Side-chain changes in a minibinder against a bacterial acetyltransferase

The target is a bacterial acetyltransferase: MPEYRIRSLKACEFADVTAELTDVLIDCVEGGASVSFLHPLSPEKAAAFWGEVGQSVARGERTMIVAEDGQGRIVGTVQFDHQPTGKSARTGPMWPKLLVHRKARRKGIAQRLMAYLEAVATTQGKSVLVLDTATGSDAEKFYQGMGWLRVGDLPNYALMPDGSPCSTTFYYRNL

The starting 64-residue minibinder is: GYYIFSLENYTILIWPEPDYYEIRTMRKDDPDDYQILIIDKKGKILYFEQYSSKKGLIKTYPKP

Structure prediction before any mutation:
């Protein structure tokens, strides 16, 4: 039996799991993840973010993917924004918000979430995925190890949770 | 690594692990309607799961 189940999260489920999603997001921000939130992140602000994500899923604008432990608790998540238009095989910018609770790290969950995201994007007819991550972060090695190719850097493009500016490095992957 | 194969109606995700392969076959129109097959490197079935997006977990092998 797999230790974790990977699946999409339906829009109607968001209300029931907001507390779990909030715990994951706050844990990652407190651990220094560059996910567009400043530390400290209140539970109210985190819940509001997940509410917005849930509405986006309900409108068909994005796919939310979760990893569940053996008790059905969400311990990791990733999302991708569907390209709303395009006559080319181009996928727009993707901000995956790849999050794994520190208690569930080093179990291959991040790799499994990203692979499932690629499979779903392939199912939707996407030809390329694009992401960015903080320059010099451990996430760069992670994405390179999964076969993502480096595009380049944008200096001072984002903020770390402490408010300091950071450069971002863009990566792509052909599907 | 892992491998993704796109068929007419299904997408297949294959994870080669050190001691086994994990194979997820999912419907293109509903990726949460899927089967997982885990086999060892000699082809012995270690685990099977069928999951429905509407009904949840339908079937497993082996059963307890």
């Amino acid at each position: 039996m797999p230790e974790y189940r990977i699946r999409s999260l339906k829009a109607c489920e968001f209300a029931d799991v907001t507390a779990e999603l909030t715990d994951v997001l706050i844990d990652c921000v407190e651990g220094g993840a560059s996910v567009s939130f400043l530390h400290p992140l209140s539970p109210e602000k985190a819940a509001a973010f997940w509410g917005e994500v849930g509405q986006s899923v309900a409108r068909g604008e994005r796919t939310m993917i979760v990893a569940e432990d053996g008790q059905g608790r969400i311990v990791g998540t990733v999302q991708f924004d569907h390209q709303p238009t395009g006559k080319s095989a181009r996928t727009g910018p993707m901000w995956p918000k790849l999050l794994v609770h520190r208690k569930a790290r080093r179990k291959g969950i991040a790799q499994r979430l990203m692979a499932y995201l690629e499979a779903v994007a392939t199912t939707q007819g996407k030809s390329v995925l694009v992401l960015d991550t903080a320059t010099g972060s451990d996430a760069e090695k992670f994405y390179q190890g999964m076969g993502w190719l480096r595009v380049g850097d944008l200096p001072n493009y984002a903020l770390m949770p402490d408010g300091s500016p950071c450069s971002t490095t863009f990566y792509y992957r052909n599907l | 690594g892992y491998y993704i194969f796109s068929l007419e109606n299904y997408t297949i995700l294959i994870w080669p692990e050190p001691d086994y392969y994990e194979i997820r076959t999912m419907r293109k129109d509903d990726p949460d309607d899927y089967q997982i097959l885990i086999i060892d490197k000699k082809g012995k079935i270690l685990y099977f799961e069928q999951y429905s997006s509407k009904k949840g977990l339908i079937k497993t092998y082996p059963k307890p």

All structures and shifts in binding described here are computed, and none has been checked by measurement.

The first step, p.Tyr2Lys in a binder loop, is predicted to destabilize the complex severely. Tyrosine lies against the target's Ala115, Glu118 and Met146 and hydrogen bonds to Glu118, whereas the lysine variant cannot be placed reliably. Lysine could pair with glutamate, but apparently that cannot replace a broad aromatic face. Tyrosine stays.

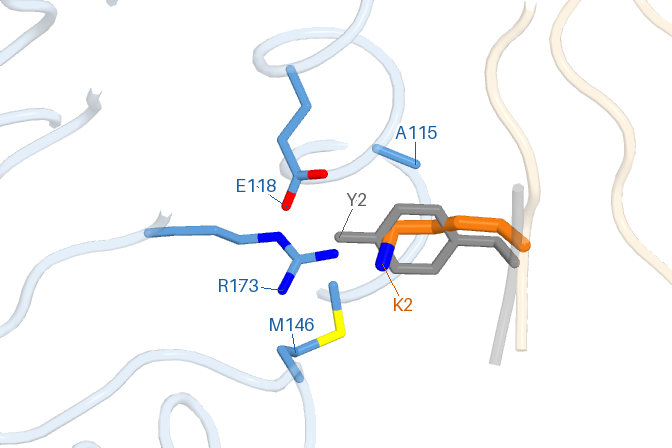
The change p.Tyr2Lys, with the old side chain gray, the new one orange, and target Ala115, Glu118, Met146 and Arg173 blue. The close-ups each come from a single predicted structure, whose polar contacts are dashed; the text counts only contacts that most of the models share.

In the binder's third strand, p.Met26Leu is expected to help. Methionine rests on target Ala119, while leucine also reaches Tyr116 and Val120. Its compact, branched shape probably fits this helical surface better. Elsewhere, binder Tyr2 gains a hydrogen bond to target Arg173, and binder Asp32 loses its bonds to target Ser8. This variant becomes the parent sequence, on which the next change is made.

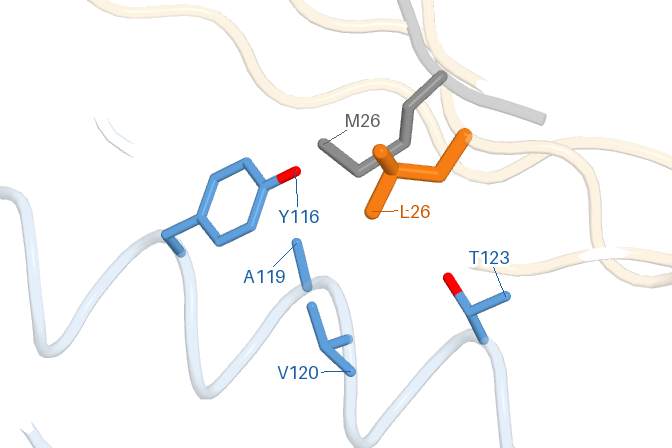
The change p.Met26Leu beside target Tyr116, Ala119, Val120 and Thr123.

With p.Tyr2Met, predicted affinity decreases sharply. No dependable binding arrangement emerges to replace tyrosine's packing and its hydrogen bonds to target Glu118 and Arg173. Methionine and lysine are both flexible and lack the ring and hydroxyl, so hydrophobicity alone seems insufficient. The change is dropped.

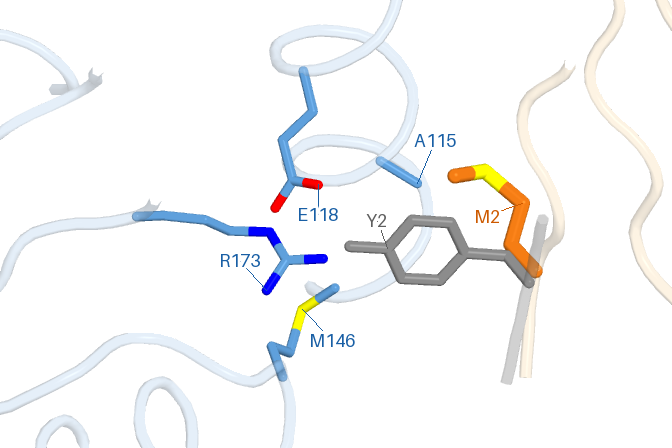
The change p.Tyr2Met with target Ala115, Glu118, Met146 and Arg173.

The calculation favors p.Arg24Val, in the third strand. Arginine hydrogen bonds to the backbone of target Ile6 but sits near another positive charge, target Arg112. Valine only grazes target Tyr116, which suggests that relief from repulsion outweighs the lost bond. Valine also generally suits a strand, and it joins the parent sequence.

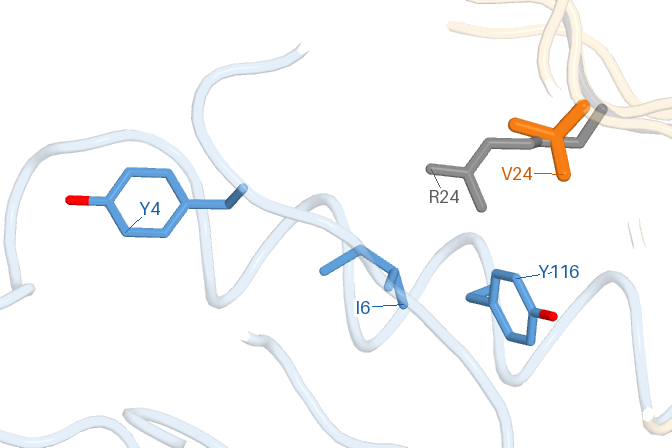
The change p.Arg24Val near target Tyr4, Ile6 and Tyr116.

On the same strand, p.Glu22Lys is expected to hurt badly. Glutamate forms a salt bridge with target Arg112, and the lysine variant has no trustworthy bound structure. Reversing the charge likely turns attraction into repulsion, so glutamate is kept.

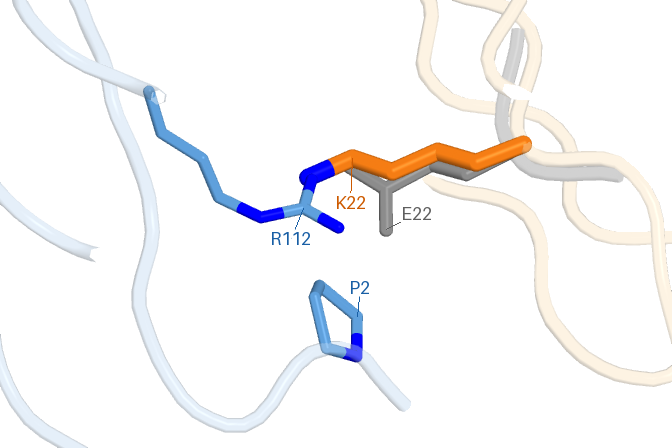
The p.Glu22Lys variant laid onto the earlier pose, with target Pro2 and Arg112.

For p.Leu57Lys, in the sixth strand, the predicted effect is neutral. Leucine scarcely reaches target Arg5 and lysine makes no lasting contact, so the position appears peripheral. The parent sequence stands.

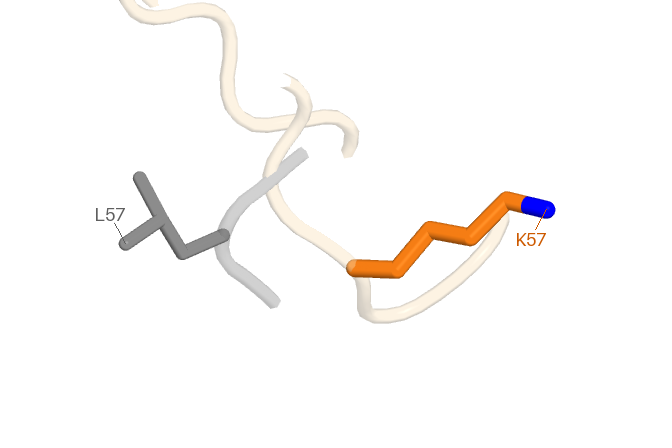
The change p.Leu57Lys, with the old binder laid onto the new pose and no target residue close enough to draw.

In the second strand, p.Leu13Tyr is strongly disfavored by the calculation. Leucine sits against Ala115 on the target helix, and with tyrosine the binder's placement becomes uncertain. The larger, rigid ring may not fit between strand and helix. Leucine remains.

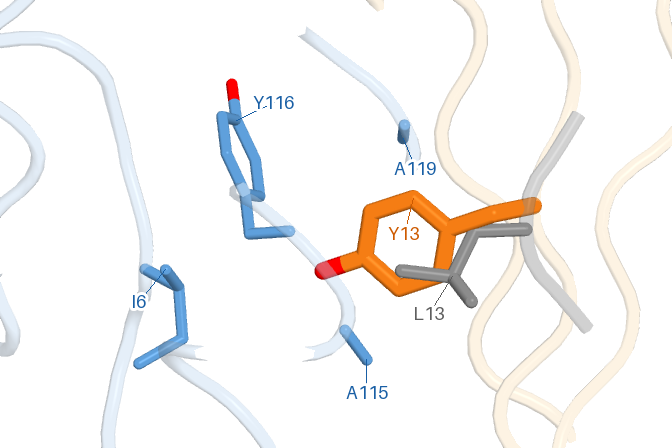
The change p.Leu13Tyr among target Ile6, Ala115, Tyr116 and Ala119.

At the same position, p.Leu13Asn has a strongly negative predicted effect. No convincing complex is obtained. Asparagine is close to leucine in size, so the likelier problem is burying a polar amide against the methyl group of target Ala115. It is not adopted.

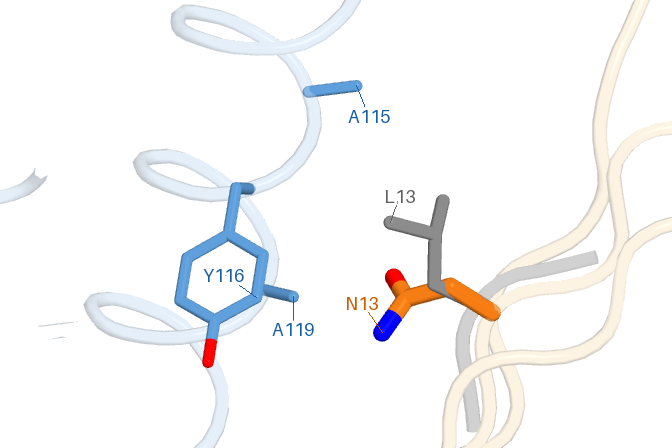
The p.Leu13Asn variant laid onto the earlier pose, with target Ala115, Tyr116 and Ala119.

Back in the third strand, p.Leu26Trp is predicted to destabilize the complex greatly. Leucine nestles against target Tyr116 and Ala119, while the tryptophan variant yields no reliable fit. The site seems to have room for a medium aliphatic side chain but not a bulky indole, and the parent sequence keeps leucine.

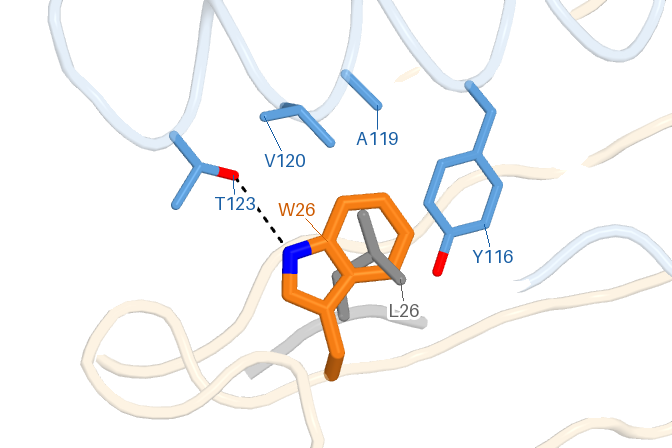
The change p.Leu26Trp beside target Tyr116, Ala119, Val120 and Thr123.

At the binder's C terminus, p.Pro64Gln leaves predicted affinity about the same. Neither residue holds a steady contact with the target. A hydrogen bond appears between binder Tyr51 and target Lys10 without evident benefit, and the change is not carried forward.

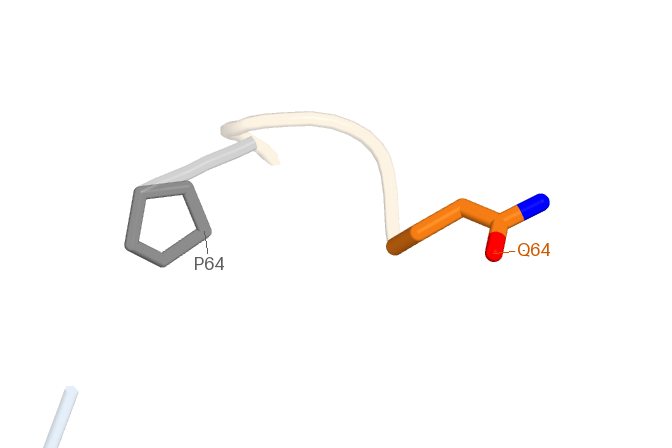
The change p.Pro64Gln, with the old binder laid onto the new pose and no target residue within drawing range.

Predicted affinity decreases with p.Leu13Ile, though less than with tyrosine or asparagine there. Isoleucine meets target Tyr116 and Ala119 instead of Ala115. Meanwhile, binder Ile4 loses its packing with target Thr122, as does binder Leu26 with target Ala119. Since the two side chains are isomers, branching nearer the backbone probably disturbs the surrounding fit. Leucine is retained.

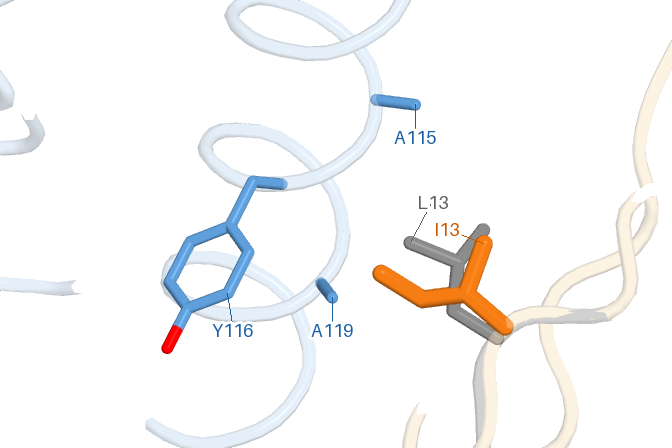
The change p.Leu13Ile with target Ala115, Tyr116 and Ala119.

In the fourth strand, p.Tyr34His is expected neither to help nor to hurt. Tyrosine leans on target Arg7, while the smaller histidine merely brushes Ile6, Arg7 and Tyr116. That packing apparently contributes little, and the parent sequence is unchanged.

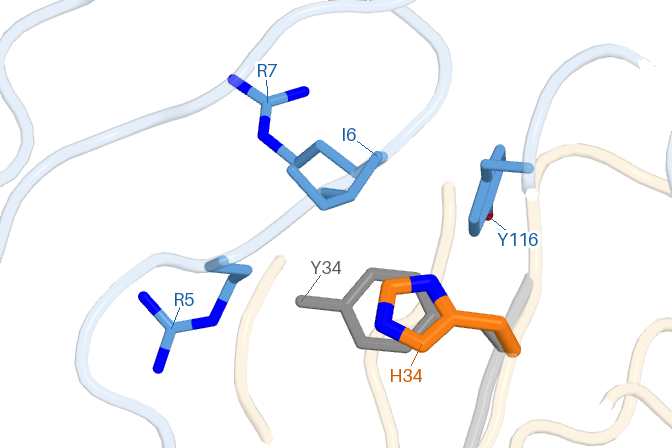
The change p.Tyr34His near target Arg5, Ile6, Arg7 and Tyr116.

The loop change p.Pro31Ile is predicted to stabilize the complex. Proline only skims target Ser8 and Tyr116. Isoleucine packs against target Thr63 and Thr123, and its backbone hydrogen bonds to Ser8. Replacing proline frees the backbone and extends the nonpolar reach, either of which may help the loop settle. Neighboring binder Asp32 also gains contact with target Lys10. The change is carried forward.

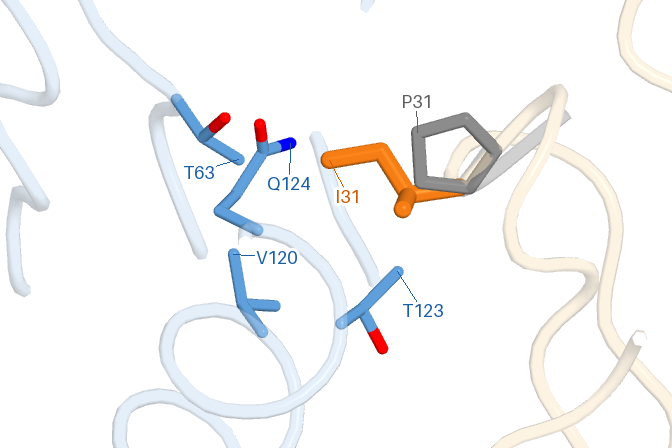
The change p.Pro31Ile among target Thr63, Val120, Thr123 and Gln124.

In the same loop, p.Lys28Asp has a positive predicted effect. Both residues touch target Thr123, so their own contacts do not explain it. Binder Thr11 trades its hydrogen bond to that threonine for packing against target Thr122 and Thr123, and binder Leu26 now reaches Thr123 too. A shorter side chain may let this region sit closer. Aspartate enters the parent sequence.

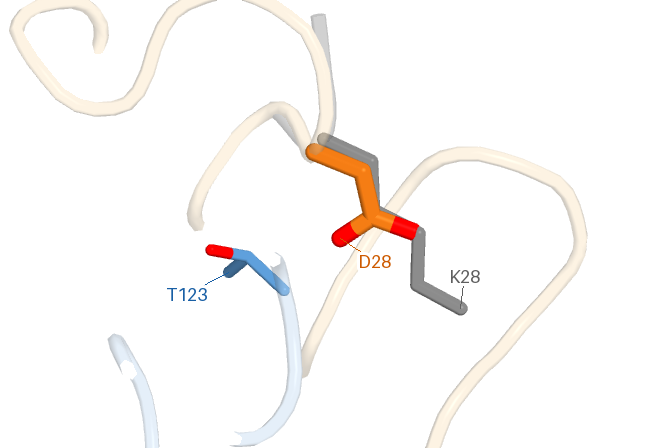
The change p.Lys28Asp beside target Thr123.

The calculation is indifferent to p.Glu49Asp, in the fifth strand. The shorter aspartate loses glutamate's packing and salt bridge with target Arg5. However, binder Tyr51 picks up packing and a hydrogen bond with that arginine, which may compensate. Glutamate stays.

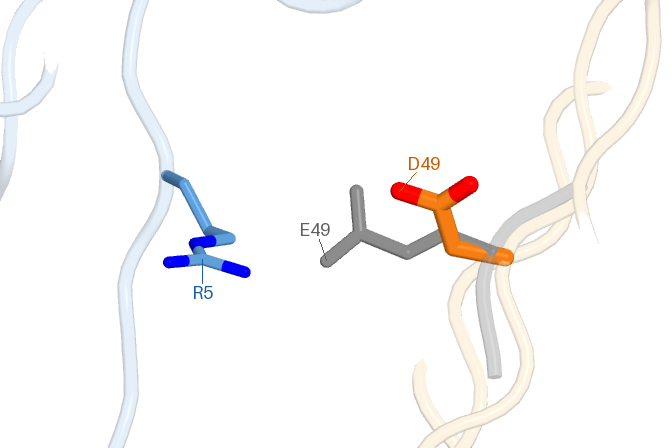
The change p.Glu49Asp beside target Arg5.

In the second strand, p.Leu13Lys is expected to hurt severely. Leucine now contacts target Ala115 and Tyr116, and the lysine variant finds no credible placement. Burying a charge there is probably costly. Taken with tyrosine, asparagine and isoleucine, this suggests the site needs both leucine's shape and its nonpolar character. Lysine is discarded.

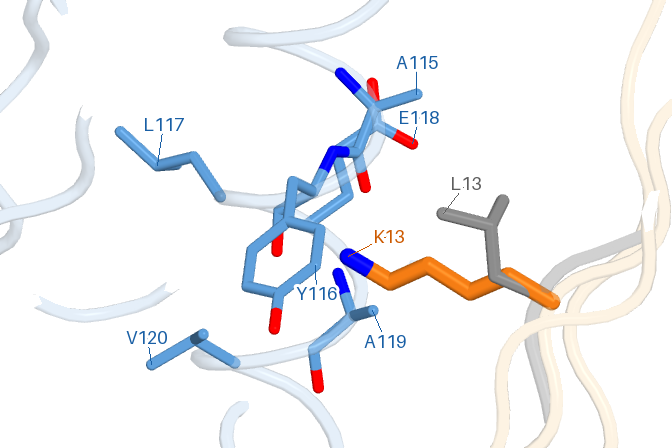
The p.Leu13Lys variant laid onto the earlier pose, with target residues Ala115 through Val120.

The loop change p.Asp28Gln is disfavored by the calculation. Glutamine still touches target Thr123, but binder Leu26 no longer does. Like lysine, glutamine is longer than aspartate and lacks its negative charge, so either length or charge could matter. Aspartate is kept.

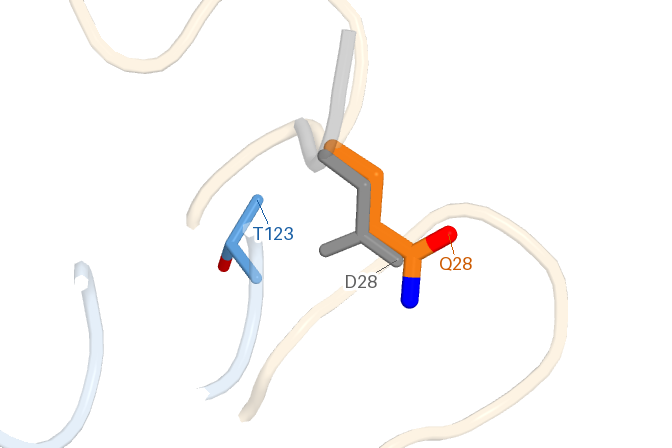
The change p.Asp28Gln beside target Thr123.

The best design of the series combines p.Arg24Val, p.Met26Leu, p.Lys28Asp and p.Pro31Ile. It is strongly favored over the start by the calculation, and its interface is modelled with confidence. Its sequence is: GYYIFSLENYTILIWPEPDYYEIVTLRDDDIDDYQILIIDKKGKILYFEQYSSKKGLIKTYPKP

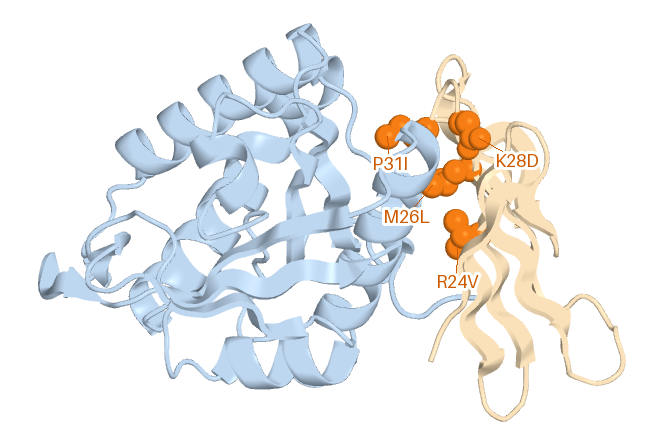
The whole final complex, with the target pale blue, the binder pale orange, and side chains that differ from the start as orange spheres.

For this target, the predictions favor a sheet that fits closely against the helix running from Gln111 to Thr123. On the binder, that means tyrosine at position 2 for target Ala115, Glu118 and Met146, and leucines at 13 and 26 to cover target Ala115, Tyr116 and Ala119. Binder Ile4, Thr11 and Trp15 line the same helix, and Ile38 and Tyr47 meet the target's N terminus, although none of these is varied here.

Around target Arg112, the predictions favor negative charge, supplied by binder Glu22 and the untested Glu17, with a neutral valine at 24. The binder's loop does best with a short acidic residue at 28 and isoleucine in place of proline at 31, while positions 34, 49, 57 and 64 tolerate the changes tried. The calculations argue against flexible replacements for binder Tyr2, positive charge near target Arg112, a bulky ring at binder position 26, and aromatic, polar, charged or beta-branched side chains at 13.